Minibinder variants against a Bacteroidota histidine kinase

The target is a histidine kinase from Bacteroidota.

Target sequence: MKSVKHILARKGSAVIAVPATTTVFNVLQLMAEKNIGSVVVTEDGNYLGLVTERDYARKIILMGRHSDDTTAGDIISNDLPHITPKTSVDDCMLLMSENNIRYLPVFDDTDHLCGIVSINDVVYETIHSQREQIDQLHSYIHQ

Starting binder sequence: MVSEEQLIRMGRIAIRALREYGPEMVERIEHAADDLVRKARREGMSEEAASRARAEMMRRIRQ

The two are predicted to dock like this:
């Protein structure tokens, strides 16, 4: 069974973070530059939560607000479930489905944020894990 | 300063984020495009570049 540790090893564990006072416009600029759909929000170096593309849609666009006079702190998601590197890919998918969310922050056993897992990461690992199982079965049958 | 290419990529974020809300979203996507263009113009992007970026954002809605 693949776990979050495998995802982070493949995609990297680098975390892109901004202060809560960062404008939403600058958050979008960073997302576009780094090709990411979520950023970590920090205060004094401490994790506060995430800002995601969905936060932008729901809290800025649909509310008729403007990106240059709102901040990451104004639209933060701070109640996401936390996972660890040992959490299974299947459990990530269940957590995302049950909570209707697309991102999970990963914390190690010292309570340090060590990565972010997206729904795309989970889907990728699931598809590739199933392909490996099919290939192994096919090989076994034809030995 | 935000380049034309970066502004178009930022517009794709708006389109992607609103896609789950269905075809009624054109007015909201136009709002997001205008918001991004307004800020880029304030930062020095030319009217011609901003207009091209907006047109490209709106074209991608149809794809």
């Amino acid at each position: 069974m693949k776990s979050v540790k495998h995802i982070l090893a493949r995609k990297g564990s680098a975390v892109i973070a901004v202060p809560a006072t960062t404008t939403v416009f600058n958050v979008l600029q960073l997302m576009a530059e780094k090709n990411i759909g979520s950023v970590v929000v920090t205060e004094d170096g401490n994790y506060l939560g995430l800002v995601t593309e969905r936060d932008y849609a729901r809290k800025i666009i649909l509310m008729g607000r403007h990106s240059d006079d709102t901040t990451a702190g104004d639209i933060i998601s701070n109640d996401l479930p936390h996972i660890t590197p040992k959490t299974s890919v299947d459990d990530c998918m269940l957590l995302m489905s049950e909570n209707n969310i697309r991102y999970l922050p990963v914390f190690d056993d010292t309570d340090h944020l060590c990565g972010i897992v997206s729904i795309n990461d989970v889907v990728y690992e699931t598809i590739h894990s199933q392909r490996e199982q099919i290939d192994q079965l096919h090989s076994y049958i034809h030995q | 300063m935000v380049s034309e290419e970066q502004l178009i990529r930022m517009g794709r974020i708006a389109i992607r984020a609103l896609r789950e809300y269905g075809p009624e979203m054109v007015e909201r996507i136009e709002h997001a495009a205008d918001d991004l263009v307004r800020k880029a113009r304030r930062e020095g992007m030319s009217e011609e570049a901003a207009s091209r970026a907006r047109a490209e954002m709106m074209r991608r809605i149809r794809q």

All structures and binding effects described here are computed predictions, not measurements.

1. Will Glu20Asp+Ala32Tyr let the starting binder engage the target more strongly? No, it is predicted to bind less strongly. Binder Glu20, in helix 1, forms salt bridges with target Arg54 and Arg102, while binder Ala32, in helix 2, rests against target Ile61. The variant cannot be placed reliably on the target. Aspartate may fall short of the arginines, or tyrosine may be too bulky for the alanine's space.

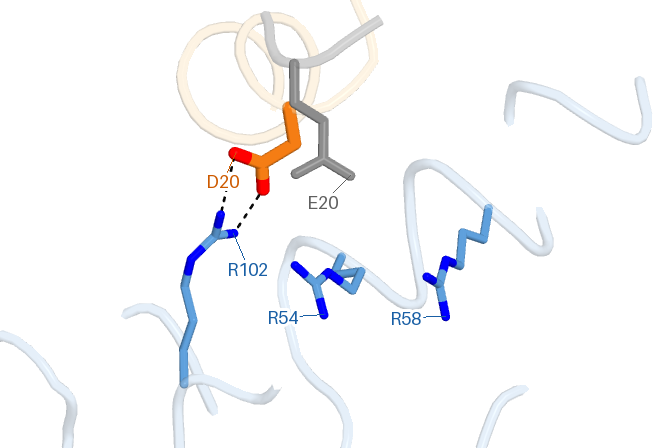
Glu20Asp, with the old side chain in gray, the new one in orange, and target Arg54, Arg58 and Arg102 in blue. Each close-up shows one of several predicted models, with close polar atoms joined by dashes; some don't hold up in repeat predictions, and the text doesn't count them.

2. Is binding impaired by Arg16Pro? Yes, predicted binding is severely impaired. Binder Arg16 pairs with target Glu53, and no dependable model of the complex emerges with proline there. Proline removes the positive charge and lacks the backbone NH needed for helical hydrogen bonding, so it probably both breaks the salt bridge and distorts helix 1.

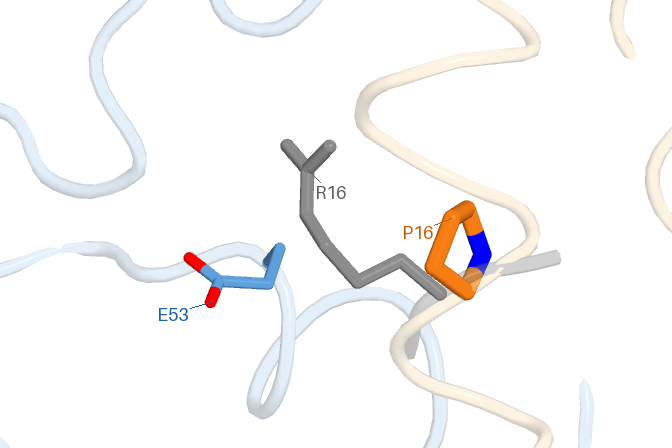
Arg16Pro beside target Glu53.

3. In what direction, if any, would Ile13Trp+Asp35Thr move binding? Sharply downward, in the prediction. Binder Ile13 nestles among target Leu28, Met31, Ala32, Glu53 and Tyr56, and binder Asp35 hydrogen-bonds to both the backbone and side chain of target Ser67. The variant's binding geometry is uncertain. Tryptophan could overfill the first site and threonine could miss the bonds at the second, but their effects cannot be separated.

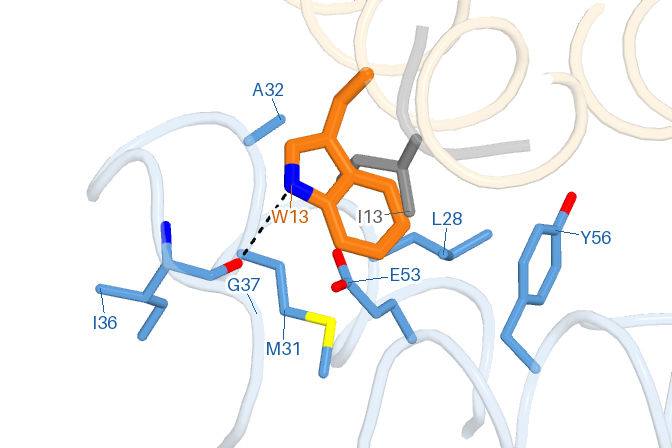
Ile13Trp among target Leu28, Met31, Ala32, Glu53 and Tyr56.

4. Will Leu36Asp+Arg38Leu give the binder a firmer hold? No, the modelled hold is much weaker. In helix 2, Leu36 lies against target Phe25 and Arg38 forms a salt bridge with target Asp68. No trustworthy placement is found for the variant, but both mutations look mismatched: one offers a charge to an aromatic ring, and the other offers a hydrocarbon to a carboxylate.

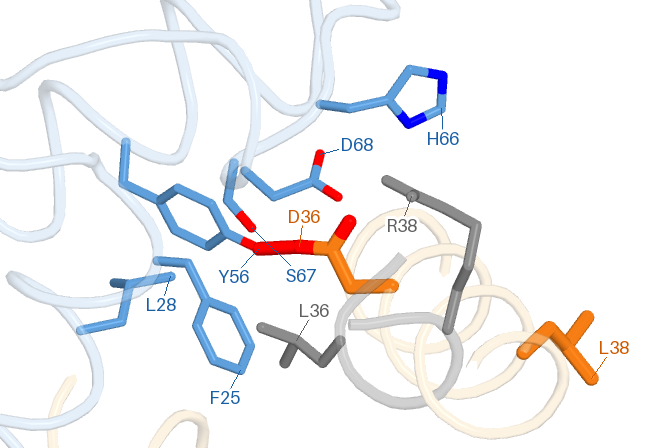
Leu36Asp+Arg38Leu near target Phe25, Tyr56, Ser67 and Asp68.

5. Does Lys39Val impair binding? Not at all; predicted binding is greatly enhanced. Like lysine, valine at this helix 2 position contacts target Phe25 and Asp68. Nearby, binder Asp35 gains packing against target Ser67, and binder Arg42 against target Asp68. A compact nonpolar side chain may suit the phenyl ring and let its neighbours settle closer. This variant replaces the starting binder as the parent sequence.

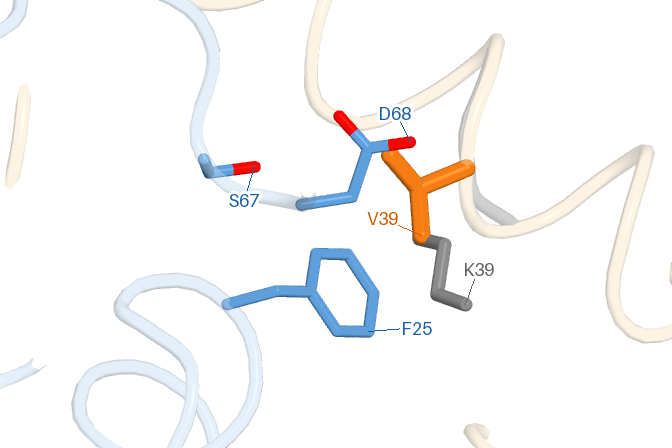
Lys39Val with target Phe25, Ser67 and Asp68.

6. Which way, if at all, would Ala40Phe shift binding? Steeply downward, by computation. Binder Ala40, in helix 2, only grazes target Phe25, whereas phenylalanine packs against it. However, binder Arg9 loses a hydrogen bond to the backbone of target Ala32, and binder Arg42 loses its packing with target Asp68. The large ring may make its own contact by pushing the binder out of position.

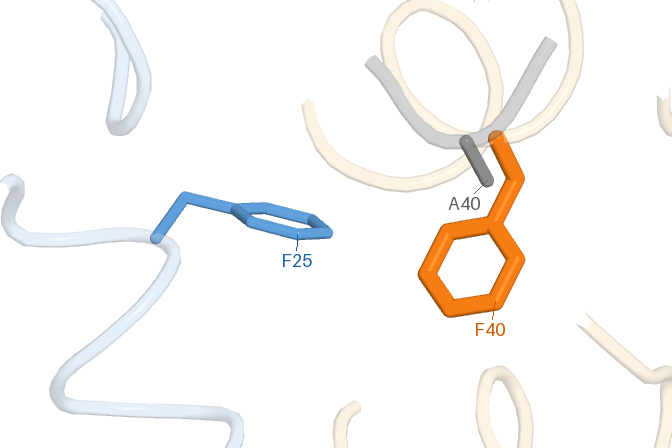
Ala40Phe next to target Phe25.

7. Will Glu43Gln let the binder engage the target more strongly? No, it is expected to bind about as strongly. Both glutamate and glutamine at this helix 2 position merely brush target Phe25, which may be why removing the charge matters little here. Binder Arg42 loses its packing against target Asp68 without evident cost. The parent sequence stays unchanged.

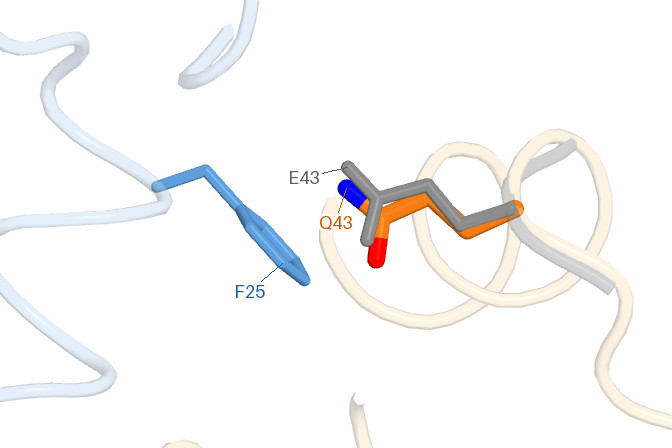
Glu43Gln near target Phe25.

8. Is binding weakened by Ile13His? Yes, greatly so in the model. Histidine keeps the contacts with target Met31, Ala32 and Glu53, and adds hydrogen bonds to the Met31 backbone and to Glu53. Elsewhere, binder Arg9 loses its bond to target Ala32, and binder Leu18 parts from target Leu62. A polar ring probably fits this largely nonpolar patch less well than isoleucine, despite the extra bonds.

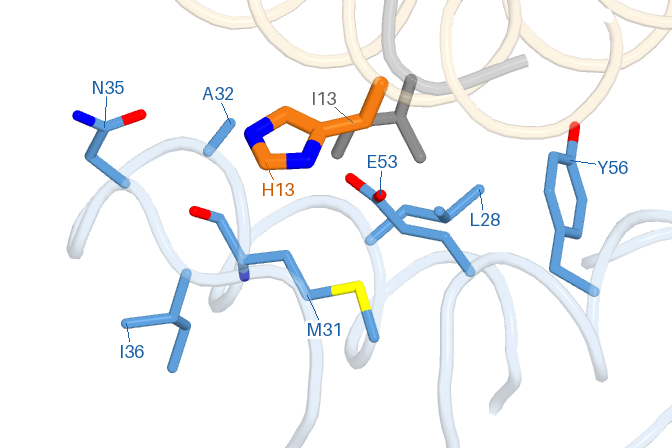
Ile13His among target Leu28, Met31, Ala32, Glu53 and Tyr56.

9. In what direction, if any, would Ala14Val move binding? Downward, the prediction says. Either residue in helix 1 contacts target Tyr56. With valine, binder Ala17 picks up target Ala57, but binder Leu18 loses target Leu62, and binder His31 loses both its contact with target Gly64 and its bond to the Arg65 backbone. The added bulk may wedge the surfaces apart.

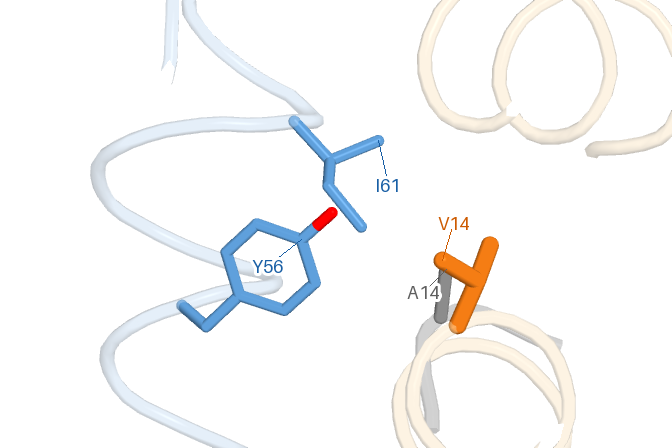
Ala14Val with target Tyr56 and Ile61.

10. Will Gln6Thr make the binder hold the target more tightly? Yes, it is predicted to hold more tightly. Early in helix 1, Gln6 only skims target Gln29 and Ala32, whereas threonine packs against Gln29. The shorter, less flexible side chain may settle more readily on this edge of the site. Gln6Thr joins Lys39Val in the parent sequence.

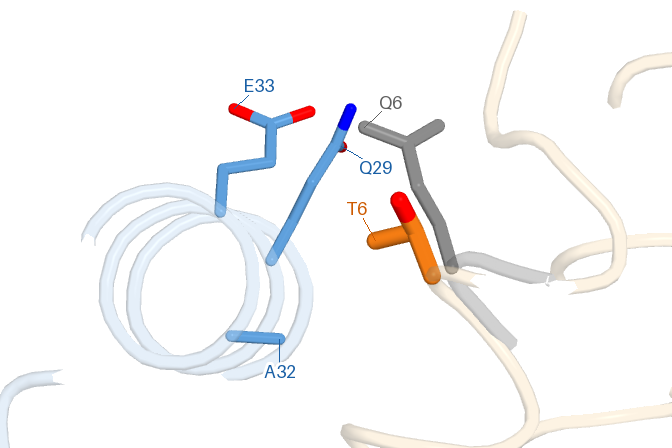
Gln6Thr near target Gln29, Ala32 and Glu33.

11. Is binding impaired by Ile13Phe+Asp35Glu? Yes, computed binding is badly impaired. Phenylalanine retains isoleucine's contacts with target Met31, Ala32 and Glu53, and glutamate retains aspartate's with target His66 and Ser67. Yet binder His31 lets go of target Gly64 and the Arg65 backbone. Both replacements are larger, and either could lift helix 2 away from this target loop.

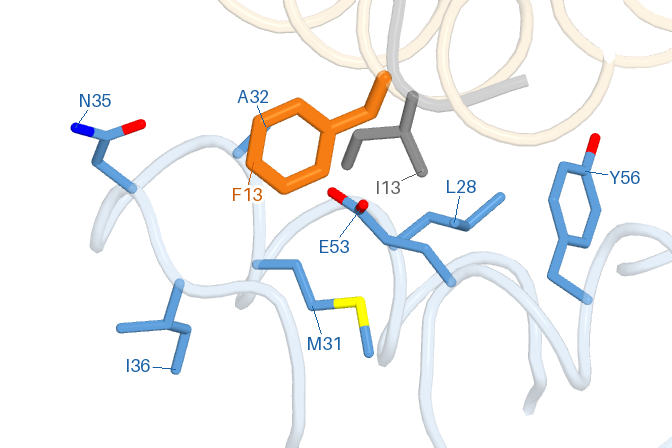
Ile13Phe among target Leu28, Met31, Ala32, Glu53 and Tyr56.

12. Where, if anywhere, would Arg16Val take binding? Downward, according to the model. The salt bridge to target Glu53 disappears, and valine finds no lasting partner. Binder Ile13, Ala14 and Ala17 also lose contacts with target Ala32, Tyr56 and Glu53, respectively. This suggests that the arginine helps seat a whole stretch of helix 1.

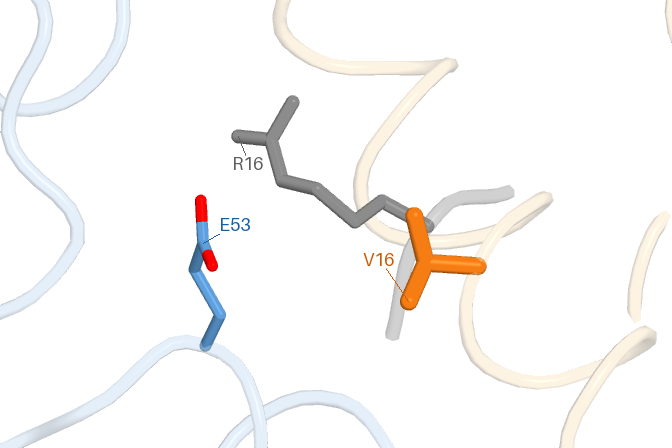
Arg16Val beside target Glu53.

13. Will Arg16Lys let the binder engage the target more strongly? No, less strongly, as modelled. Lysine keeps the salt bridge with target Glu53 and also packs against that residue, so the contacts do not explain the decline. Arginine's broad guanidinium group may offer better hydrogen-bonding geometry, since positive charge alone appears insufficient.

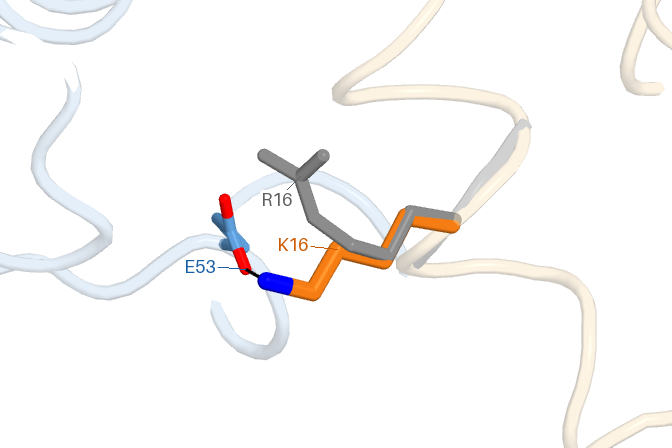
Arg16Lys beside target Glu53.

14. Does binding suffer with Leu7Val+Arg9Pro? Yes, it is predicted to suffer heavily. Binder position 7 has no stable target contact with either residue. Binder Arg9 packs against target Ala32 and bonds to its backbone, while proline hardly reaches it. Binder Ile13 gains contacts with target Leu28 and Tyr56, but binder Val2, Ala14 and His31 each lose an interaction. Proline disturbing helix 1 is a plausible cause, though neither mutation is tested alone.

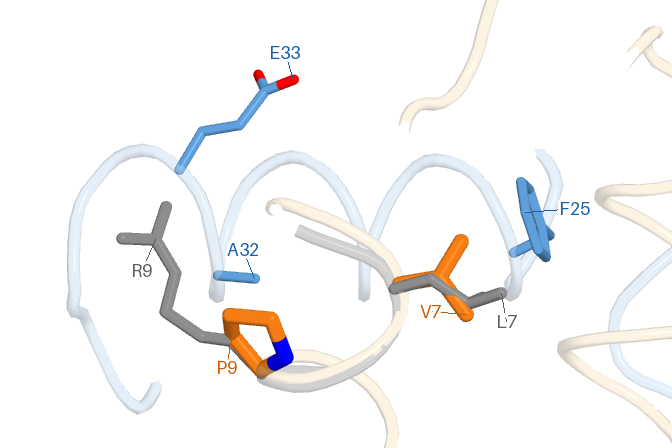
Leu7Val+Arg9Pro with target Phe25, Ala32 and Glu33.

15. In what direction, if any, would Arg28Lys+Glu43Gln move binding? Upward, in the prediction. Lysine at binder position 28 lies against target Leu62 as arginine does, and position 43 still only grazes target Phe25. Binder Arg42 loses packing with target Asp68, so the contacts leave the gain unexplained. Glu43Gln alone makes little difference in an earlier parent sequence, which hints at Arg28Lys or the combination without settling it. Both mutations enter the parent sequence.

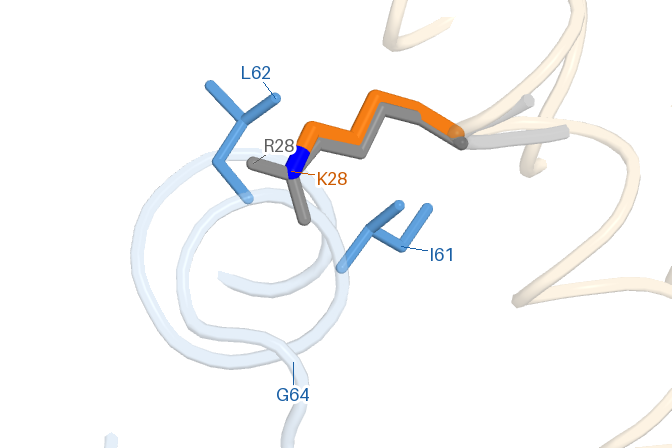
Arg28Lys near target Ile61, Leu62 and Gly64.

16. Will Leu36Glu strengthen the binder's grip? No, the computed grip is weaker. Glutamate still contacts target Phe25 and adds hydrogen bonds to target Tyr56 and Ser67. Meanwhile, binder Ile13, Ala14 and Tyr21 lose their packing with target Ala32, Tyr56 and Leu62, respectively. The new bonds probably fail to repay those losses and the cost of stripping water from a carboxylate.

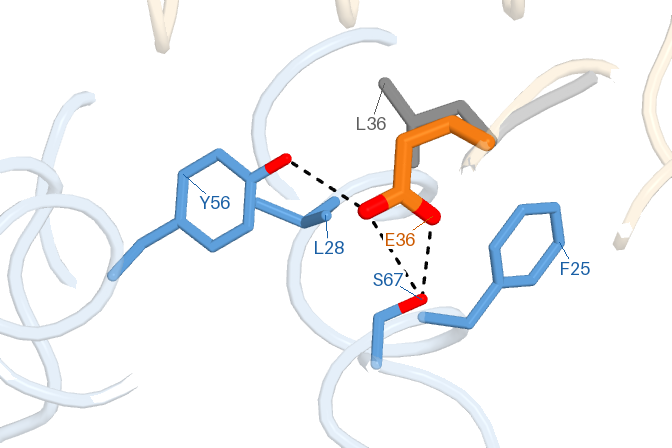
Leu36Glu among target Phe25, Leu28, Tyr56 and Ser67.

17. Is binding impaired by Ala40Leu? Yes, it is expected to be strongly impaired. Binder Ala40 makes only glancing contact with target Phe25, and the leucine variant yields no reliable bound structure. Since phenylalanine also fares poorly here, the likely problem is size: there may be little room, either against the target or within the binder's own fold.

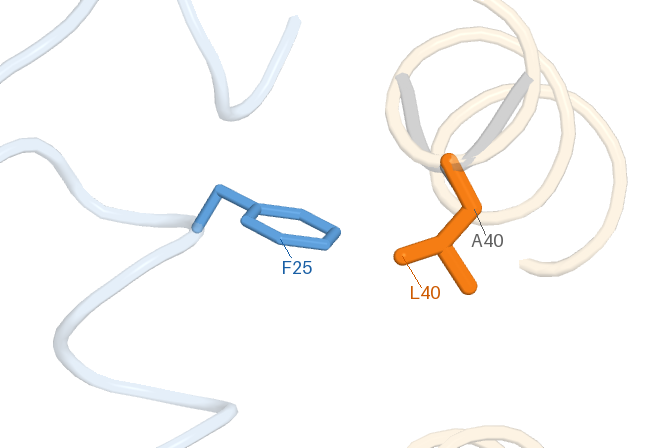
Ala40Leu next to target Phe25.

18. Which way, if at all, would Met25Glu+Asp35Ser move binding? Downward, by computation. In the binder's loop, Glu25 packs against target Leu62, which methionine scarcely reaches, and binder Tyr21 gains contact with target Arg58. But binder Ser35 gives up aspartate's hydrogen bonds to target Ser67 and most of its contact with His66, while binder Arg38 loses its salt bridge to target Asp68. Loosening this target loop may outweigh the gains, although Met25Glu could contribute too.

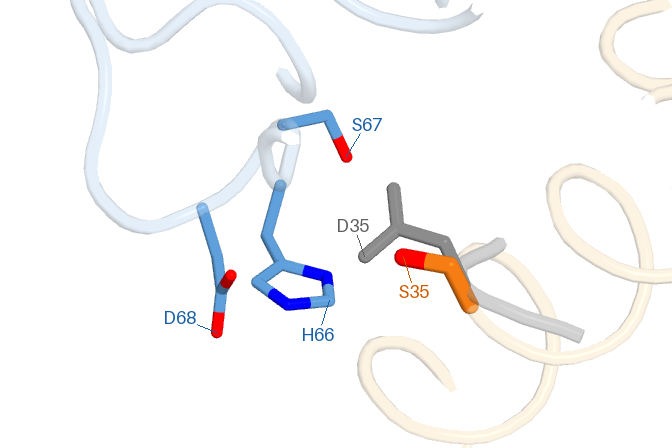
Asp35Ser with target His66, Ser67 and Asp68.

The best design overall is variant 15, which carries Gln6Thr+Arg28Lys+Lys39Val+Glu43Gln. Its interface is modelled with confidence, and its predicted binding is far better than the starting binder's.

Final binder sequence: MVSEETLIRMGRIAIRALREYGPEMVEKIEHAADDLVRVARRQGMSEEAASRARAEMMRRIRQ

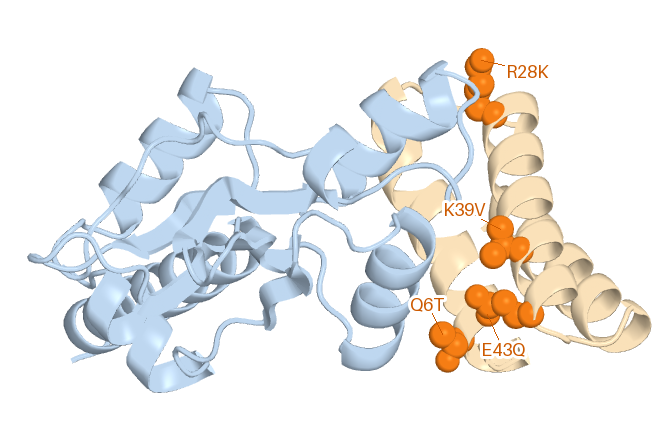
The whole final complex, with the target in pale blue, the binder in pale orange and the side chains that differ from the start as orange spheres.

What, then, does this target want from a binder? The predictions favor two helices presenting closely fitted nonpolar side chains. On helix 1, Met10, Ile13 and Ala14 cover the patch formed by target Phe25, Leu28, Met31, Ala32 and Tyr56, while binder Leu18 and Tyr21 meet the patch around target Ile61 and Leu62. On helix 2, Ala32 rests on target Ile61, and Leu36 and a compact Val39 lie against target Phe25.

Around that core, the predictions favor polar groups with suitable charge and reach: binder Arg16 for target Glu53, binder Glu20 for target Arg54 and Arg102, and binder Arg38 and Arg42 for target Asp68. Binder Arg9, His31 and Asp35 supply hydrogen bonds to the target backbone at Ala32, Arg65 and Ser67, respectively. Binder Thr6 is also favored, although its contact with target Gln29 is not a steady feature of the final model, and so is the pair of binder Lys28 and Gln43.

The predictions argue against proline within helix 1, rings at binder position 13, added bulk at 14 or 40, a negative charge at 36, and even a conservative replacement of Arg16. Every variant that replaces binder Asp35 also has weaker predicted binding, though each carries a second mutation. A new hydrogen bond or packing contact is best judged alongside what the rest of the interface gives up to make room for it.